The target was the conjugal transfer protein TraO from Flavobacteriaceae. Its binding site was a largely hydrophobic surface formed by several β-strands and their neighbouring loops.

Target sequence: MKNSILLILTLLNISAFTQETETKPFSTYQALDYMLLFNPNSNKDSYFDGNTGQMEKPSKFVIAGLAGHYEYGMAYKEWMRLGILTGIYANFYDGIYTLPIAGAVTLAPKVGEETRIYGKFALGWNTAIGKGDLNGMFSHYHFGVEFGGGSRLFLFVNDHGFRLKNEVYRTAGIGFGGTLFKSEK

The starting design was an 89-residue minibinder that met this surface with two helices: HYTEEDAKQEKADEAEAKREIHVLMVELQKEANKFLDFLAEAAEDGDESFDEFVRELNQHFAAMEAVMLKIFAKMAVAFQKLQGYAAKR

Here is the predicted structure of the unmutated complex.
């Protein structure tokens, strides 16, 4: 009993000390992400190799489009982030161009001295340019690694909130970007 | 108001934008392939230092970013021109 109370008090003191040695707990941040949208038909390029007896896939992804996100928000000790994002999606394969606006939550715990692993979820609204009725609720799932200089590499999946050819229109791919924090003064 | 010459010029502007974007998309595919090859090579070779890996990673990011910014710029110019024709209608 006495040792458990001391341990709890010690942990509370460590937490308070850690909190006091950091700069301001809140900061604003900006994030800029670039996304490569892969062709959903990439899997159709797979073929059966009768010599090996296995399915073979191309060694590279075919890029069907691109996207960009700009996000502005507030962060608590850089690891918990709340922001608003806007962006542009261009799928040149299908001729689809959309502009999302969404709220975003990011959790980015440190896993090393210069490394964070993070996940981001965004929810909002998507507006098409040029084609009618391609509007809907936008959702974005984003998982990656953030390095000490602020650069990041990630995988993502989107649901754009509309159907194309009776199928839910989703995009996925690989992205990269950067995060810049500015402490509140 | 919108004339027959406006229709011809609008088609020409759309075709040029599509051509320019296509050329840049080919460039983007090349840079993305180099990046993916780098990742595959780094996964097989564990001797690279973390700092060197991140530095090379950022070089690939910058190369892809440069092409993507050109594409976004071409899209912005094309959109502005098409809005101009829409205003004439």
């Amino acid at each position: 009993m006495k040792n458990s109370i001391l341990l709890i008090l010690t942990l509370l003191n460590i937490s308070a000390f850690t909190q006091e040695t950091e700069t301001k707990p809140f900061s604003t941040y900006q994030a800029l992400d670039y996304m490569l949208l892969f062709n959903p038909n990439s899997n159709k390029d797979s073929y059966f190799d009768g010599n090996t007896g296995q399915m073979e896939k191309p060694s590279k992804f075919v890029i069907a489009g691109l996207a960009g996100h700009y996000e502005y928000g507030m962060a608590y000790k850089e690891w918990m982030r709340l922001g608003i994002l806007t962006g542009i999606y261009a799928n040149f394969y299908d001729g689809i161009y959309t502009l999302p606006i969404a709220g975003a939550v990011t959790l980015a715990p440190k896993v090393g001295e210069e490394t964070r692993i993070y996940g981001k979820f965004a929810l909002g609204w998507n507006t098409a340019i040029g084609k009618g009725d391609l509007n809907g609720m936008f959702s974005h799932y984003h998982f990656g690694v953030e390095f000490g200089g602020g650069s990041r590499l990630f995988l993502f999946v989107n649901d754009h909130g509309f159907r194309l050819k009776n199928e839910v229109y989703r995009t996925a791919g690989i992205g990269f970007g950067g995060t810049l924090f500015k402490s509140e003064k | 108001h919108y004339t027959e010459e406006d229709a011809k010029q609008e088609k020409a502007d759309e075709a040029e934008a599509k051509r320019e974007i296509h050329v840049l998309m080919v460039e983007l595919q090349k840079e993305a392939n180099k990046f993916l090859d780098f990742l595959a090579e780094a996964a097989e070779d564990g001797d690279e230092s973390f700092d060197e890996f991140v530095r090379e990673l950022n070089q690939h990011f910058a190369a892809m970013e440069a092409v993507m910014l050109k594409i976004f710029a071409k899209m912005a110019v094309a959109f502005q021109k098409l809005q101009g024709y829409a205003a004439k209608r």

Every structure and every effect on binding described here was computed by a predictive model, and none was measured. Each trial made one substitution in the template, meaning the best design up to that point.

Trial 1 made L57S in the binder's second helix, where the leucine had rested against target F147. The variant was predicted to associate far less readily than the template, and the substitution was dropped. The model could no longer place the binder with confidence. Serine is small and polar, and probably could not cover the aromatic ring as leucine had.

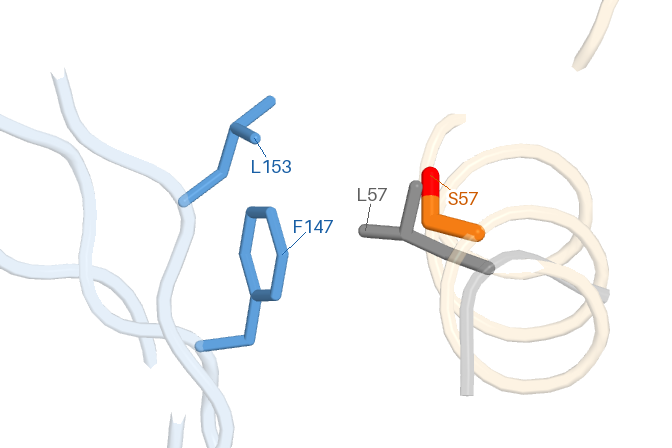
L57S beside target F147 and L153, with the old side chain in gray, the new one in orange and the target's residues in blue. The close-ups each come from a single predicted structure, whose polar contacts are dashed; the discussion ignores those that don't recur across predictions.

Trial 2 made L28A in the first helix, at a leucine that had touched target L36 and I63. By the model's reckoning, this variant was a far weaker binder than the template. No reliable bound arrangement emerged. Alanine keeps the position nonpolar, so the likely problem was lost reach, with a gap left against the two aliphatic target residues.

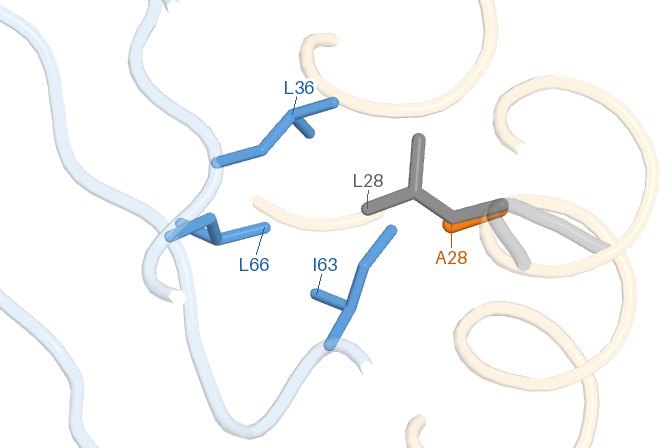
L28A, laid onto the template's pose, with target L36, I63 and L66.

Trial 3 made D51I in the second helix, where the aspartate had sat near the like charge of target E114. Predicted binding dropped sharply relative to the template. The binder's placement became uncertain, and the contacts did not explain why, since removing a possible repulsion would ordinarily be expected to help.

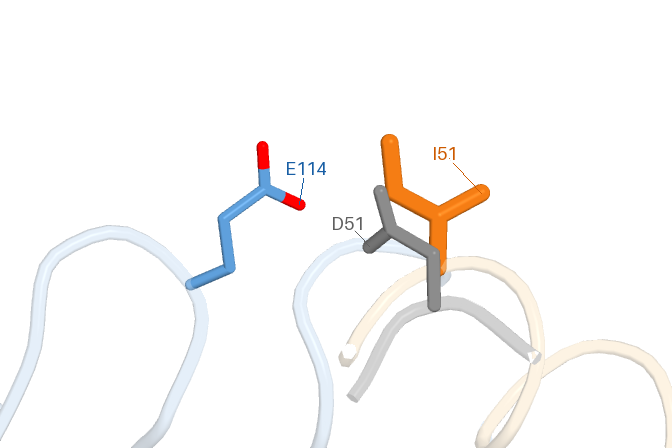
D51I on the binder, shown with target E114.

Trial 4 made I21S in the first helix, whose isoleucine had leaned on F92 in a target loop. The variant was expected to associate less readily than the template. S21 found no consistent partner, and binder I71 also lost its contact with F92. This suggested that the two isoleucines, one from each helix, held that ring together.

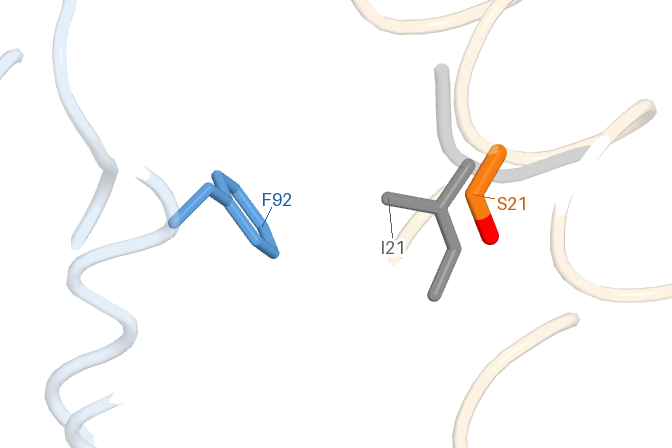
I21S on the binder, shown with target F92.

Trial 5 made Q29N in the first helix. The glutamine had hydrogen-bonded to the backbone of target F61 and I63 and had lain against I63. By the model's reckoning, the variant was a stronger binder than the template, and Q29N was carried forward. N29 bonded to the backbone of target V62 and I63 and packed against both F61 and I63. An amide on a side chain one carbon shorter probably let the helix sit more snugly against this loop while still pairing with its backbone.

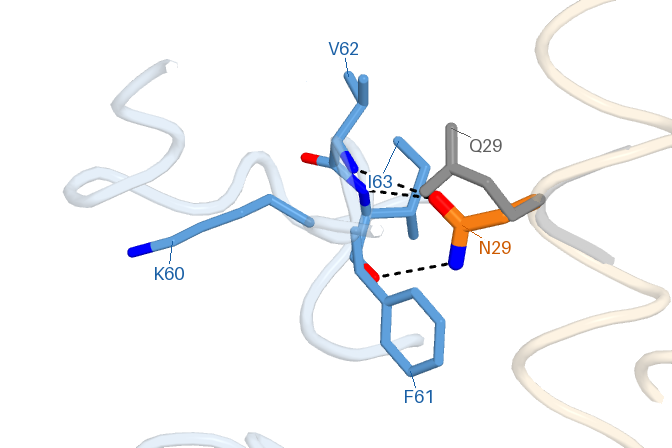
Q29N with target K60, F61, V62 and I63.

Trial 6 made V26A in the first helix, where the valine of the new template touched target F61. Computed binding stayed about level, and the template kept its valine. A26 still reached the same ring, so the two extra methyl groups of valine apparently added little.

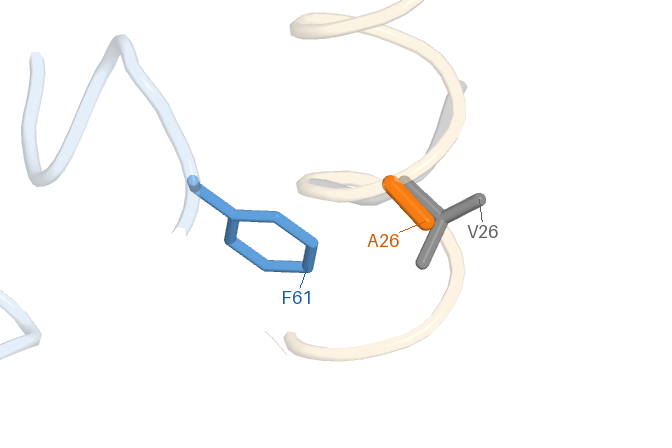
V26A on the binder, shown with target F61.

Trial 7 made L36F in the binder's first helix. This leucine had touched target F61 in the starting design but had no stable partner in the current template. The variant was predicted to associate more readily than the template and replaced it, so both Q29N and L36F went forward. Binder F36 lay against I174 on a target strand. The larger ring probably reached a hydrophobic patch that leucine had left uncovered.

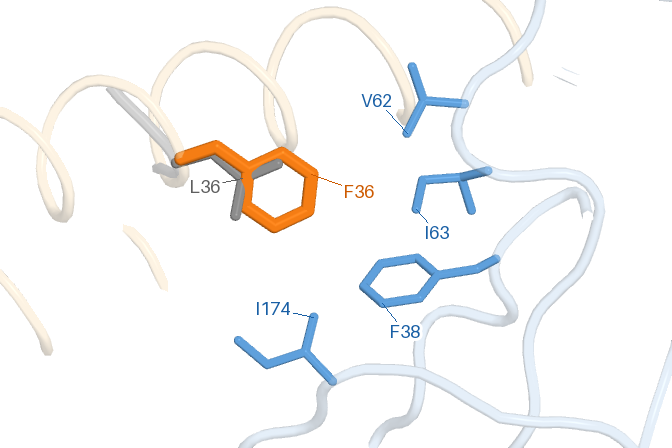
Binder L36F with target F38, V62, I63 and I174.

Trial 8 made L69A in the second helix, where the leucine had been one of several binder residues around target Y34. The model judged the variant a weaker binder than the template. A69 made no lasting contact with the target. A methyl group was presumably too short to cover its share of the tyrosine ring.

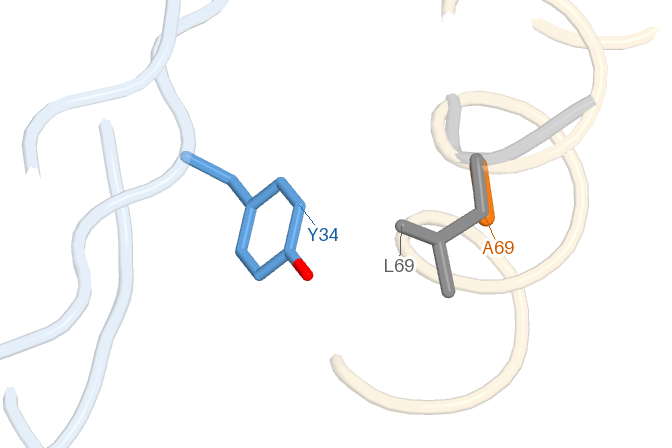
L69A on the binder, shown with target Y34.

Trial 9 made E65R in the second helix. The glutamate had hydrogen-bonded to target Y34 and had packed against both Y34 and F176. Predicted binding stayed roughly level with the template, which kept E65. Arginine preserved the packing on both rings but not the hydrogen bond. Because even a reversal of charge was tolerated, the methylene stretch common to the two side chains seemed to matter more than their tips.

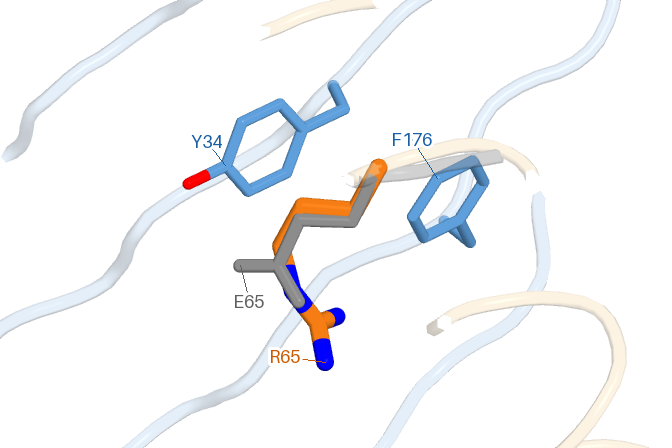
E65R with target Y34 and F176.

Trial 10 made F36Y, adding a hydroxyl to the binder ring that sat on target I174. The variant was modelled as associating less readily than the template, so F36 stayed. Y36 touched target F61 instead of I174, while binder N29 lost both its packing on that F61 and its bond to the backbone of target V62. The hydroxyl may have been unwelcome in the nonpolar spot, redirecting the ring and disturbing the neighbouring loop contacts.

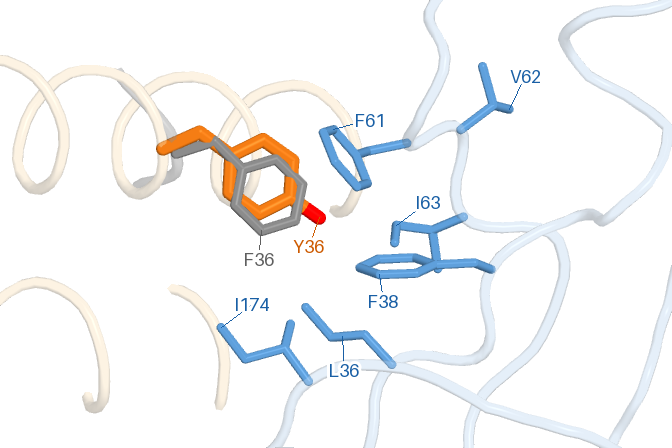
Binder F36Y with target L36, F38, F61, V62, I63 and I174.

Trial 11 made M75A in the second helix, where the methionine had spanned target I88, A90 and F92. By the model's estimate, the variant was a much weaker binder than the template. A75 held on to none of these residues. Methionine's long, flexible side chain had probably filled the space where strand met loop, and alanine could not reach into it.

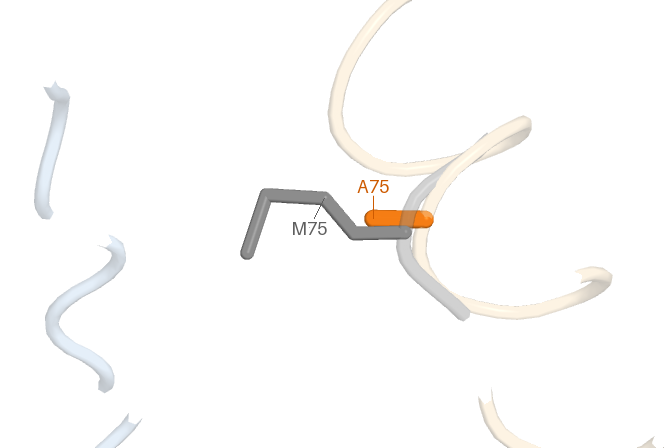
M75A, with the template laid onto the variant's pose.

Trial 12 made F50Y in the second helix, at a phenylalanine that had contacted target F147. Modelled binding stayed about level, and the template kept F50. Y50 retained F147, touched target E114, and hydrogen-bonded to target T115 and the backbone of G148. Elsewhere, binder L39 met target L153 and binder F53 met target F147. These additions brought no clear predicted gain, perhaps because the new hydrogen bonds only repaid the cost of taking polar groups out of water.

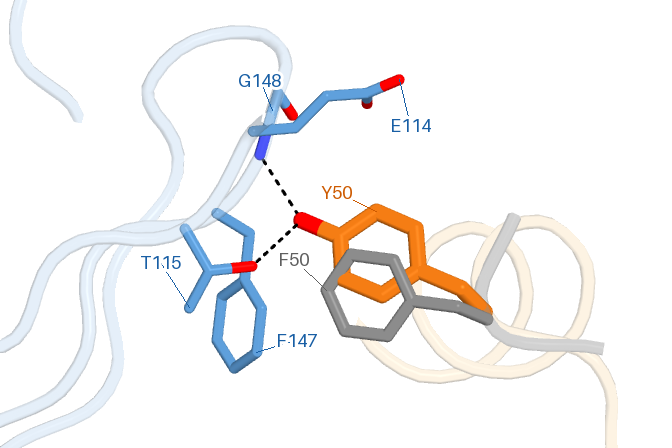
F50Y with target E114, T115, F147 and G148.

Trial 13 made F72Q in the second helix, where the ring had nestled among target Y34, L66, A67 and I88. The variant was predicted to associate far less readily than the template. The model did not settle on a convincing complex. Glutamine offers a polar amide in place of a broad nonpolar face, which was probably a poor match for this hydrophobic stretch of the strands.

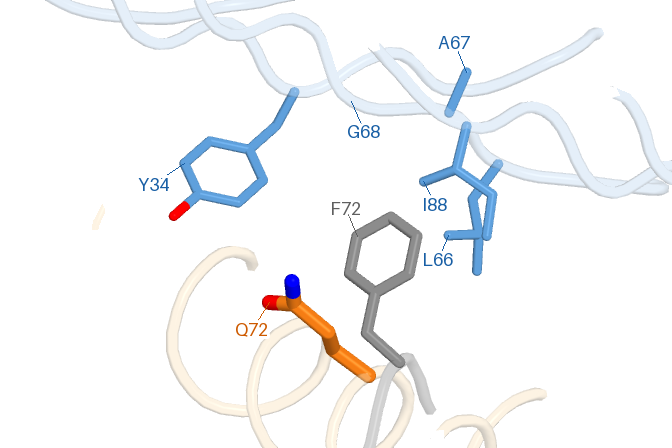
F72Q, laid onto the template's pose, with target Y34, L66, A67, G68 and I88.

Trial 14 made N58H in the second helix, whose asparagine had hydrogen-bonded to target S151. By the model's reckoning, the variant was about as good a binder as the template, which kept N58. Histidine preserved the bond and also pressed against S151. Both side chains can donate or accept a hydrogen bond, so either apparently served the serine hydroxyl.

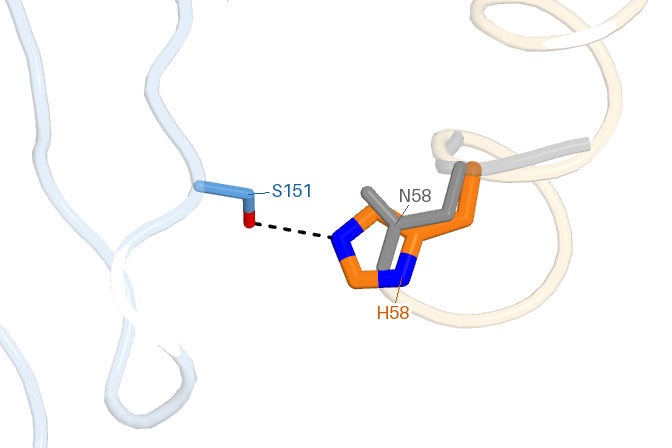
N58H on the binder, shown with target S151.

Trial 15 made M64V in the second helix, where the methionine had lain on target F176. Predicted binding dropped below that of the template. V64 still touched F176 and also met target L36, so the contacts did not account for the decline. One possibility was that valine, which branches close to the backbone, suited the helix less well than methionine.

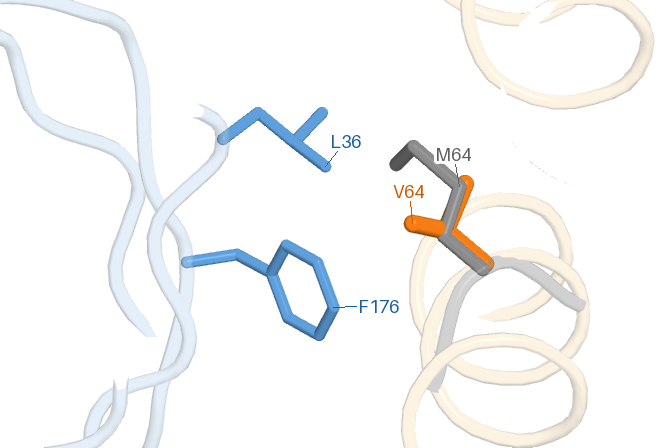
M64V with target L36 and F176.

Trial 16 made E65N, at the binder glutamate that bonded to target Y34 and lay across Y34 and F176. The variant was expected to associate much less readily than the template. Its position on the target was too uncertain for contacts to be read. Since arginine had been tolerated, loss of the negative charge was an unlikely cause. More plausibly, the short asparagine put a polar amide where glutamate and arginine had offered methylene groups to the rings.

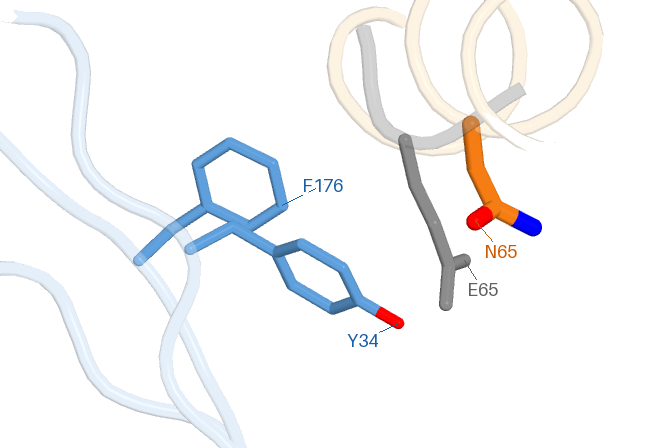
E65N, laid onto the template's pose, with target Y34 and F176.

Trial 17 made E65Y, replacing the same glutamate beside target Y34 and F176 with an aromatic residue. The model rated the variant a weaker binder than the template. Y65 touched both rings but formed no hydrogen bond, and binder L69 lost its contact with target Y34. Taken with arginine and asparagine, this suggested that the position needed flexibility as well as length, and that a rigid ring interfered with its neighbour's packing.

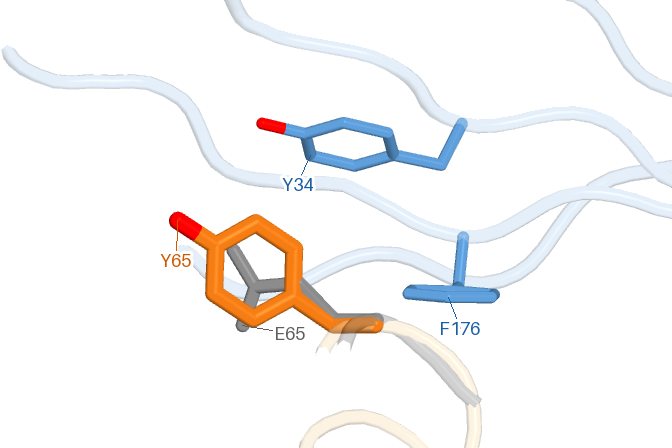
E65Y with target Y34 and F176.

Trial 18 made F61K in the binder's second helix, where the phenylalanine had covered target R152, L153 and F176. Computed binding fell steeply relative to the template. No trustworthy placement remained. Lysine lacks the flat face that had probably fitted against L153 and F176, and its positive charge may also have been unfavorable near R152.

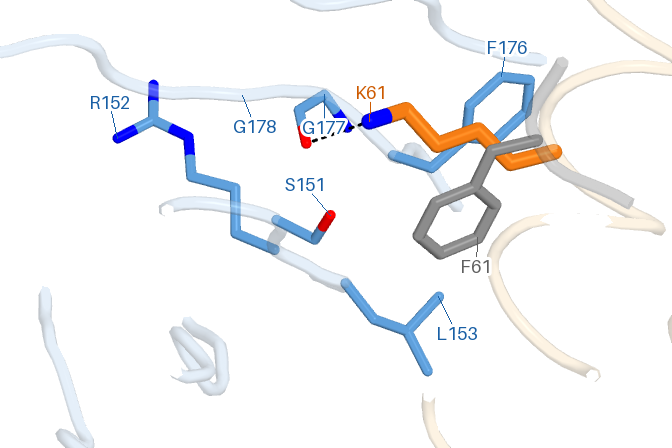
Binder F61K with target S151, R152, L153, F176, G177 and G178.

The best design overall carried Q29N and L36F. It was predicted to bind far better than the starting design, and its interface was modelled with confidence.

Final sequence: HYTEEDAKQEKADEAEAKREIHVLMVELNKEANKFFDFLAEAAEDGDESFDEFVRELNQHFAAMEAVMLKIFAKMAVAFQKLQGYAAKR

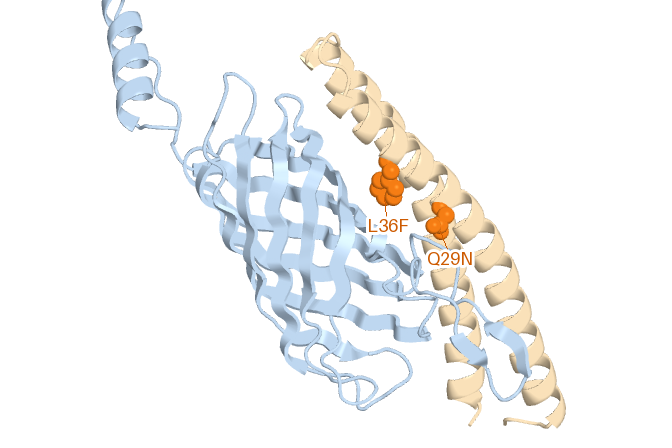
The whole final complex, with the target in pale blue, the binder in pale orange and the side chains changed by Q29N and L36F as orange spheres.

For this target, the predictions favored large nonpolar side chains laid across the strands. On the binder's second helix, the interface depended most clearly on L57 against target F147, F61 against target L153 and F176, F72 among target Y34, L66 and I88, and M75 across target I88, A90 and F92. On the first helix it depended on L28 against target L36 and I63. Binder I21, M64 and L69 gave further support, and each fared better than the smaller residue tried in its place.

Both predicted gains came from the first helix, with a short amide at binder position 29 to pair with the backbone of the target loop, and an aromatic ring without a hydroxyl at position 36 to reach target I174. Binder position 65 favored a long, flexible side chain of either charge. There was latitude at binder positions 26 (valine or alanine), 50 (phenylalanine or tyrosine) and 58 (asparagine or histidine). The predictions argued against shrinking the hydrophobic anchors or making them polar or charged, against asparagine or tyrosine at position 65, and against exchanging binder D51 for isoleucine, despite the like charge nearby on the target.